The target is a DUF3139 domain-containing protein from Domibacillus.

Target sequence: MKRFKITIFLLIFTIGSTLYWYIEYPAHEKLAEARINEYMKLQGIDKSKVWKKRSSRDSKQGRWEISYKFKDEKKIRYQYMYDKSQDRVLLFVFDDPRMNGGRTISRGMNHPPLAEGWTEFDQTGKIVTP

Starting minibinder: SEEEERKALAEEAQKKFGGDPETLEQIANFYLQLKERAKKKGKEKLSARDLDELKIFIQKFGPDINVDKLVEFFKEKQ

Modelled complex:
Amino acid sequence: MKRFKITIFLLIFTIGSTLYWYIEYPAHEKLAEARINEYMKLQGIDKSKVWKKRSSRDSKQGRWEISYKFKDEKKIRYQYMYDKSQDRVLLFVFDDPRMNGGRTISRGMNHPPLAEGWTEFDQTGKIVTP
Amino acid sequence: SEEEERKALAEEAQKKFGGDPETLEQIANFYLQLKERAKKKGKEKLSARDLDELKIFIQKFGPDINVDKLVEFFKEKQ
């Protein structure tokens, strides 16, 4: 009797955990994309110029990362990080001929960050202007 | 030169904490950019926001890296 109740509890927990990740992971990506797209819109970025894109969740810290390279800027990688807990975006810009590594740069890019450090969003999904 | 300073910082950090030399050079490079940014604003030291940004950058390289010790190392070097 106790073994049957424990088995049912573990089954429910497993199903619940699976459904949580099935729903949360796509929802997190969707929110991150929406915030980063708004950020990029204000940068004046023409999305038709996108050459390469990589989107993934950083399992180490749980932040969503989307990296872009553009056709007219093939040596520059734009890495956007979305922090869901504080609803903010951070942009690192790399001199990187590939999609992994390289050195960060503070100038010489076509689309500089909107702010030094984090850019925060309000409840309506609009950037909070400093 | 800035390249020599970056490599020296990375080597010293590697001796103290270990780790991938290329990773430590990337971190040292970002630290030097933050210092230059602070200097342009007339500041001698990194602000709390600058140090948070450095911490976030270091965290990118994985859970095995000692983030707090590296942040303190660079904070001491400024």

Every structure and binding outcome described here comes from computation rather than experiment.

## Variant 1

What does F30Q/D52T do to the starting design's binding? Predicted binding becomes far weaker.

In the starting design, the binder's Phe30 in helix 2 rests against target Phe92 and Thr104, and its Asp52 in helix 3 hydrogen-bonds to target Trp118. The variant cannot be placed reliably on the target. Trading an aromatic ring for a polar amide may remove important packing, but either mutation could be responsible. The starting design remains the working design.

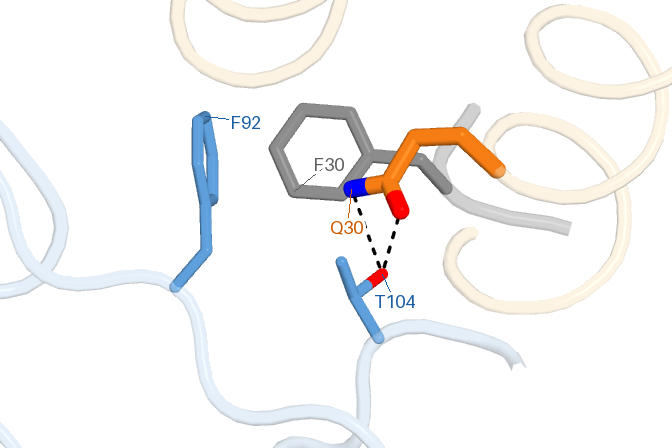
F30Q beside target Phe92 and Thr104, with the old side chain gray, the new one orange and target residues blue. Only one of the repeated predictions is pictured each time, with dashes for its possible hydrogen bonds; a bond that most other predictions lack is treated as absent in the text.

## Variant 2

How would you rate R6Q/Q33L/K41Q as a change to binding? Harmful, by the prediction.

The binder's Gln6 hydrogen-bonds to target Arg103, relieving a like-charge pairing. Its Leu33 touches target Thr104, Ile105 and Ser106 but cannot keep glutamine's hydrogen bonds to Thr104, and its Gln41 reduces a salt bridge with target Glu116 to a hydrogen bond. These polar losses may outweigh the gains, and the variant is dropped.

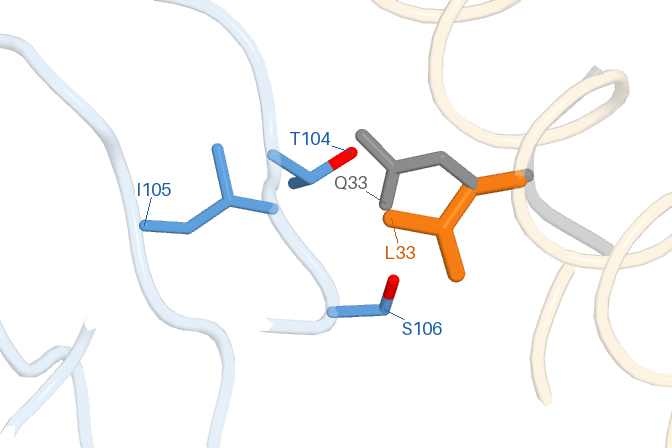
Q33L with target Thr104, Ile105 and Ser106.

## Variant 3

Does binding get worse or better with N29D/F57L? Far worse, according to the prediction.

The binder's Asn29 lies against target Arg103 and hydrogen-bonds to the backbone and side chain of Thr104, whereas Asp29 only grazes that arginine. Binder Leu57 keeps phenylalanine's contacts with target Phe92 and Phe94 but no longer reaches Thr104. Both mutations withdraw from the same threonine, which suggests that it is an anchor. Neither is kept.

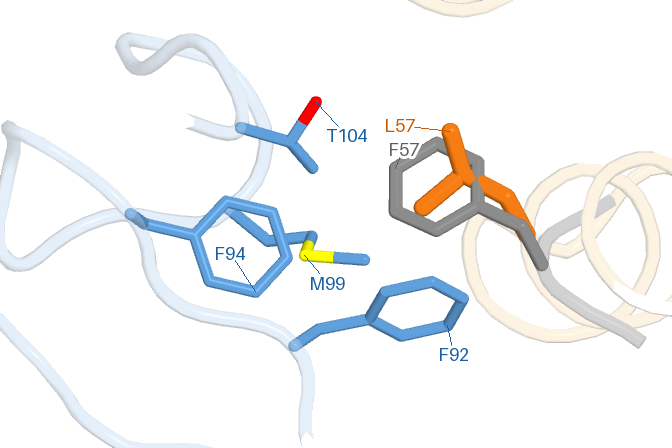
F57L among target Phe92, Phe94, Met99 and Thr104.

## Variant 4

Does Q26R/Q59E make the binder stickier? Yes, it is predicted to be stickier.

At binder position 59 in helix 3, glutamate turns a hydrogen bond with target Arg63 into a salt bridge and still touches target Gln61. Binder Arg26 keeps the contact with target Gly102, though it sits near the like-charged Arg77. Elsewhere, the binder's Glu25 and Lys60 gain salt bridges to target Arg103 and Asp58, respectively. Better charge pairing plausibly explains the gain, and this becomes the working design.

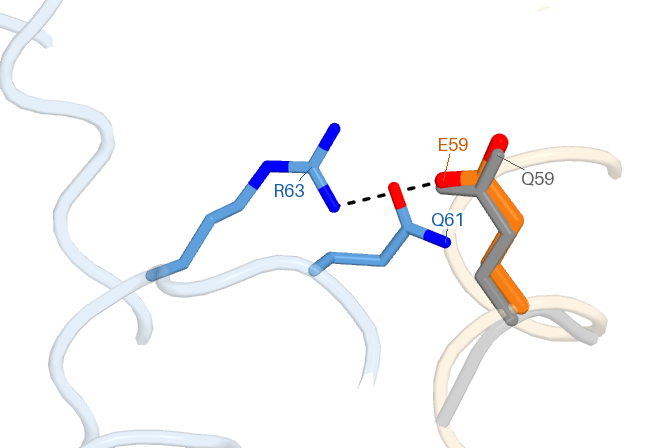
Q59E beside target Gln61 and Arg63.

## Variant 5

Does Q33E/D52E hurt binding? Yes, it hurts the modelled binding.

The binder's Asp52 now only brushes target Arg88 and Trp118, and the longer Glu52 forms a salt bridge with that arginine. Binder Glu33 keeps most of glutamine's contacts but loses the hydrogen bond to the backbone of target Thr104, presumably because a carboxylate has no hydrogen to donate. That loss may outweigh the new bridge, and the pair is set aside.

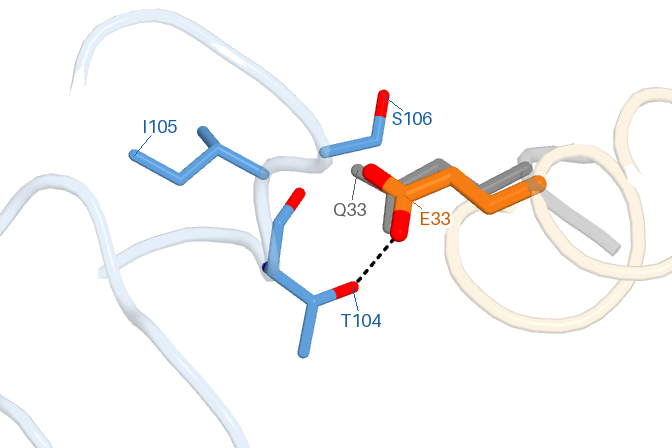
Q33E with target Thr104, Ile105 and Ser106.

## Variant 6

Does E22D/Q33E bind less or more avidly than the working design? Less avidly, as computed.

Binder position 22 has no lasting contact with the target before or after. Binder Glu33 again gives up the backbone hydrogen bond to target Thr104, though it finds one to the backbone of Ile105. Suspicion falls on Q33E, but an indirect effect of E22D cannot be excluded. The working design stands.

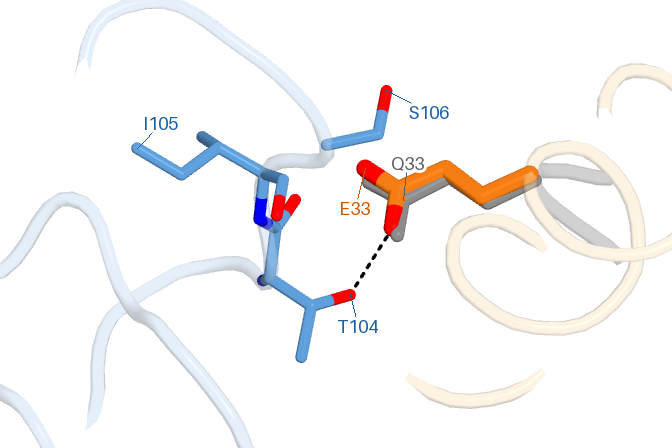
Q33E facing target Thr104, Ile105 and Ser106.

## Variant 7

What consequence does N29Q/E53M/K60E have for binding? Binding is expected to weaken.

The binder's Gln29 loses asparagine's hydrogen bonds to target Thr104. Its Lys60 had paired with target Asp58 and Glu65, and Glu60 puts a negative charge beside both, although it bridges to target Arg63. Binder Met53 extends its packing from target Leu90 to Phe92 and Gly117. Repulsion and lost hydrogen bonds probably outweigh that packing, and none of the mutations is kept.

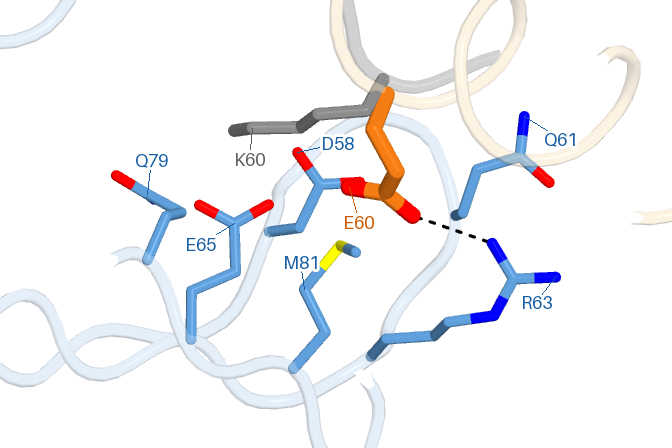
K60E among target Asp58, Arg63, Glu65 and Met81.

## Variant 8

How should Q33E/K60F/F61P be rated for binding? Very harmful, in the prediction.

No dependable bound arrangement emerges. In the working design, the binder's Lys60 pairs with target Asp58 and Glu65, and its Phe61 lies on target Gln79, Phe92 and Phe94. Phenylalanine cannot form those salt bridges, and proline may distort the end of helix 3, on top of any cost from Q33E. The variant is discarded.

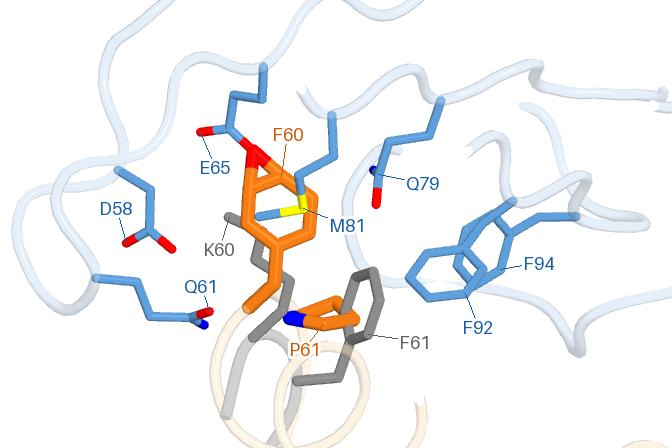
K60F/F61P near target Asp58, Glu65, Gln79, Phe92 and Phe94.

## Variant 9

Is binding worse or better with I56V/F61V? Most likely neither, as the prediction is about the same.

The binder's Val56 retains isoleucine's contacts with target Met81, Leu90 and Trp118 and adds Arg63 and Phe92. Its Val61 loses steady contact with the target altogether. The ring at binder position 61 may therefore be dispensable, unless the gains at 56 mask its loss. The working design is unchanged.

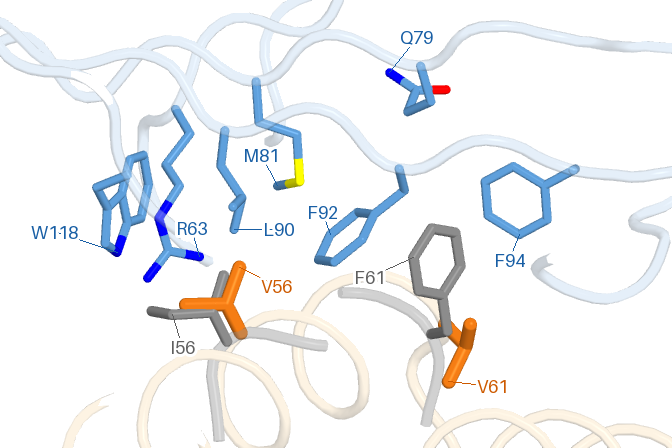
I56V/F61V with target Met81, Leu90, Phe92, Phe94 and Trp118.

## Variant 10

Does Q33Y/F57L make the binder stickier? No, it is predicted to be much less sticky.

The variant has no trustworthy placement, so only the old contacts offer clues. The binder's Gln33 and Phe57 both touch target Thr104. A bulky tyrosine may crowd that spot while leucine falls short of it, as in variant 3. Both mutations are dropped.

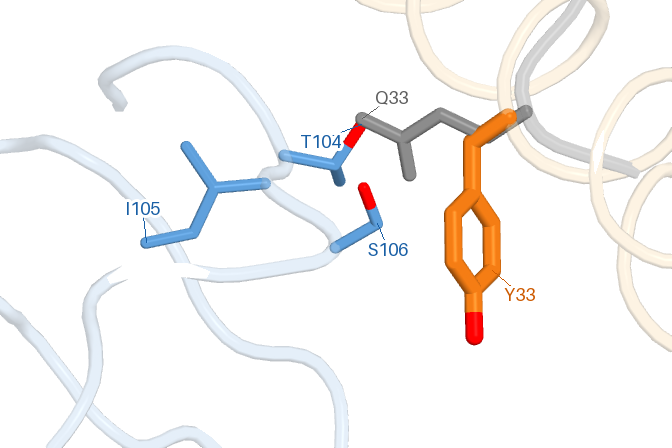
Q33Y beside target Thr104, Ile105 and Ser106.

## Variant 11

Does R6I/Q33E hurt binding? No, it is predicted to help.

In helix 1, the binder's Arg6 held a positive charge near target Arg103. Ile6 instead packs against that arginine, and binder Glu3 gains a salt bridge to it. Binder Glu33 makes the same contacts as in variant 6, which fared worse, so relief of repulsion by R6I is the likelier source of the gain. Both mutations enter the working design.

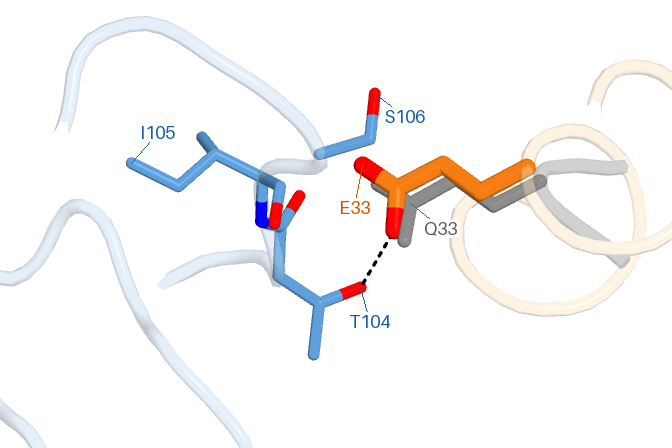
Q33E alongside target Thr104, Ile105 and Ser106.

## Variant 12

Would A48E/D52E bind less or more avidly than the working design? About equally avidly, as modelled.

Binder position 48 has no steady target contact with either residue. Binder Glu52 trades a glancing contact with target Trp118 for a salt bridge to Arg88, while other contacts slip, including the hydrogen bond from binder Glu53 to the backbone of target Gly117. Gains and losses may cancel, and the pair is not adopted.

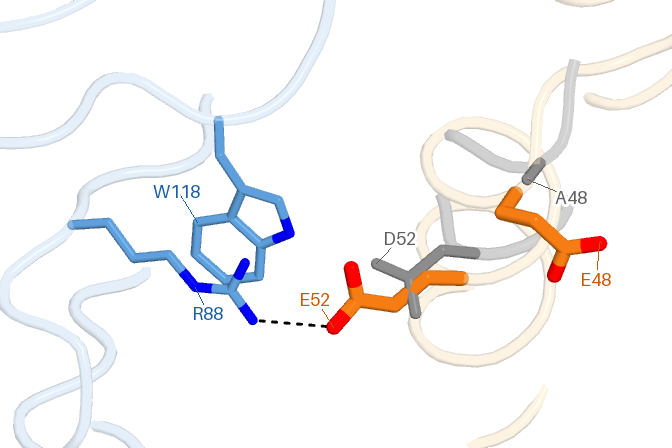
A48E/D52E with target Arg88 and Trp118.

## Variant 13

What happens to binding with N29D/F30L/F61L? Predicted binding becomes far weaker.

The complex cannot be modelled with confidence. The mutations replace the binder's Asn29, which hydrogen-bonds to target Thr104, and its Phe30 and Phe61, which both touch target Phe92. Since variant 9 tolerates losing the binder's Phe61, the changes at 29 and 30 are the stronger suspects. The working design stays.

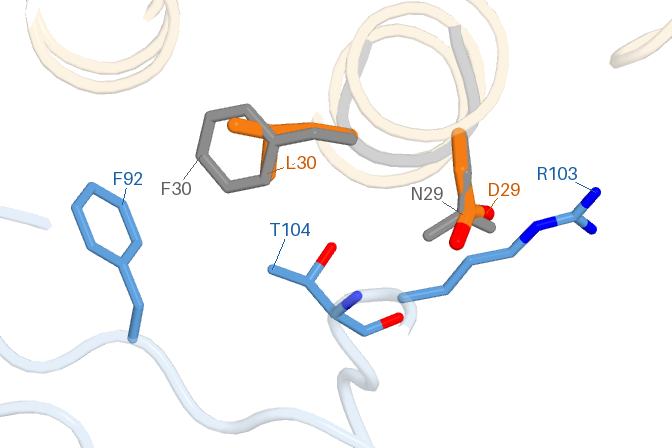
N29D/F30L, overlaid on the working design's pose, with target Phe92, Arg103 and Thr104.

## Variant 14

How would you rate E53L/K60N/F61Q for binding? Beneficial, by the prediction.

The binder's Leu53 exchanges glutamate's hydrogen bond to the backbone of target Gly117 for packing on Leu90 and Gly117. Its Asn60 gives up the salt bridges to target Asp58 and Glu65, but hydrogen-bonds to Gln79 and stays against Met81. Binder Gln61 loses the ring's contacts. Nonpolar packing at 53 and a neutral amide at 60 may suit this surface, though no mutation can be credited alone. All three join the working design.

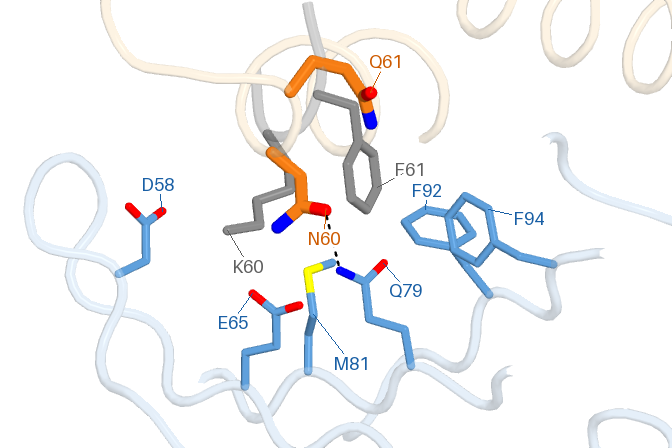
K60N/F61Q among target Asp58, Glu65, Gln79, Met81, Phe92 and Phe94.

## Variant 15

Does binding get worse or better with I6R/Q61F? Worse, as computed.

Both mutations restore starting residues. The binder's Phe61 settles on target Gln79, Met81, Phe92 and Phe94, but its Asn60 loses the hydrogen bond to Gln79, and its Arg6 again faces the positive target Arg103. The renewed repulsion fits the reading of variant 11, and the extra aromatic packing apparently fails to compensate. Neither reversal is kept.

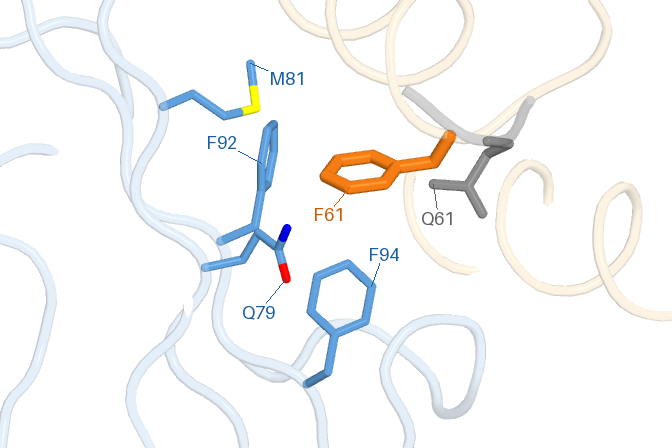
Q61F with target Gln79, Met81, Phe92 and Phe94.

## Variant 16

Does E25D/E33W make the binder stickier? No, it is expected to be far less sticky.

The binder's Asp25 preserves the salt bridge to target Arg103. Its Trp33 reaches target Ser106 but drops glutamate's hydrogen bond to Thr104. That threonine also loses its side-chain hydrogen bond with binder Asn29 and its packing with binder Phe57, suggesting that the large ring disturbs its neighbours. The variant is dropped.

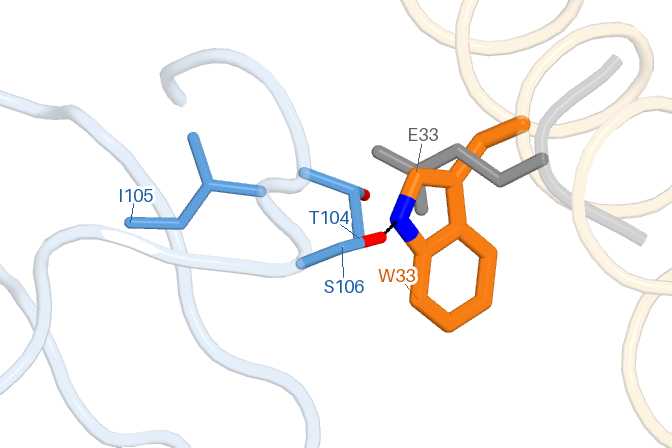
E33W beside target Thr104, Ile105 and Ser106.

## What the predictions favor

The best design is variant 14, which carries R6I/Q26R/Q33E/E53L/Q59E/K60N/F61Q. It has a confidently modelled interface and is predicted to bind far better than the start.

Its sequence: SEEEEIKALAEEAQKKFGGDPETLERIANFYLELKERAKKKGKEKLSARDLDLLKIFIENQGPDINVDKLVEFFKEKQ

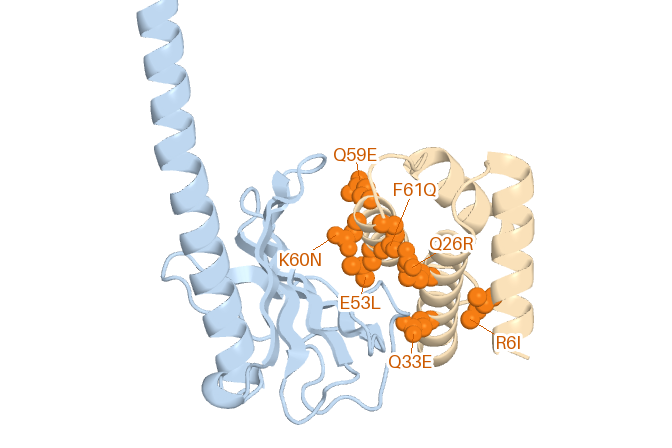
The whole final complex, with the target pale blue, the binder pale orange and side chains that differ from the start as orange spheres.

The predictions favor a binder centred on target Thr104 and the nearby Phe92 and Phe94. The binder's Asn29 supplies hydrogen bonds there, and its Phe30 and Phe57 supply aromatic packing. Every variant that alters one of these fares worse, though always alongside other mutations. Binder position 33 appears to need a modest polar side chain that can hydrogen-bond to the threonine, with glutamate tolerated but not shown to improve on glutamine.

Around this core, the predictions favor matching the target's charges. Target Arg103 suits a nonpolar binder residue at 6 and acids at 3 and 25, target Arg63 suits binder Glu59, and target Glu116 pairs with binder Lys41. Aliphatic side chains at binder positions 53 and 56 cover the patch around target Leu90 and Trp118, a small amide serves at binder position 60, and 61 needs no ring. The choices to avoid in the binder appear to be a positive charge at 6, bulky or nonpolar residues at 33, an acid at 60 and proline in helix 3.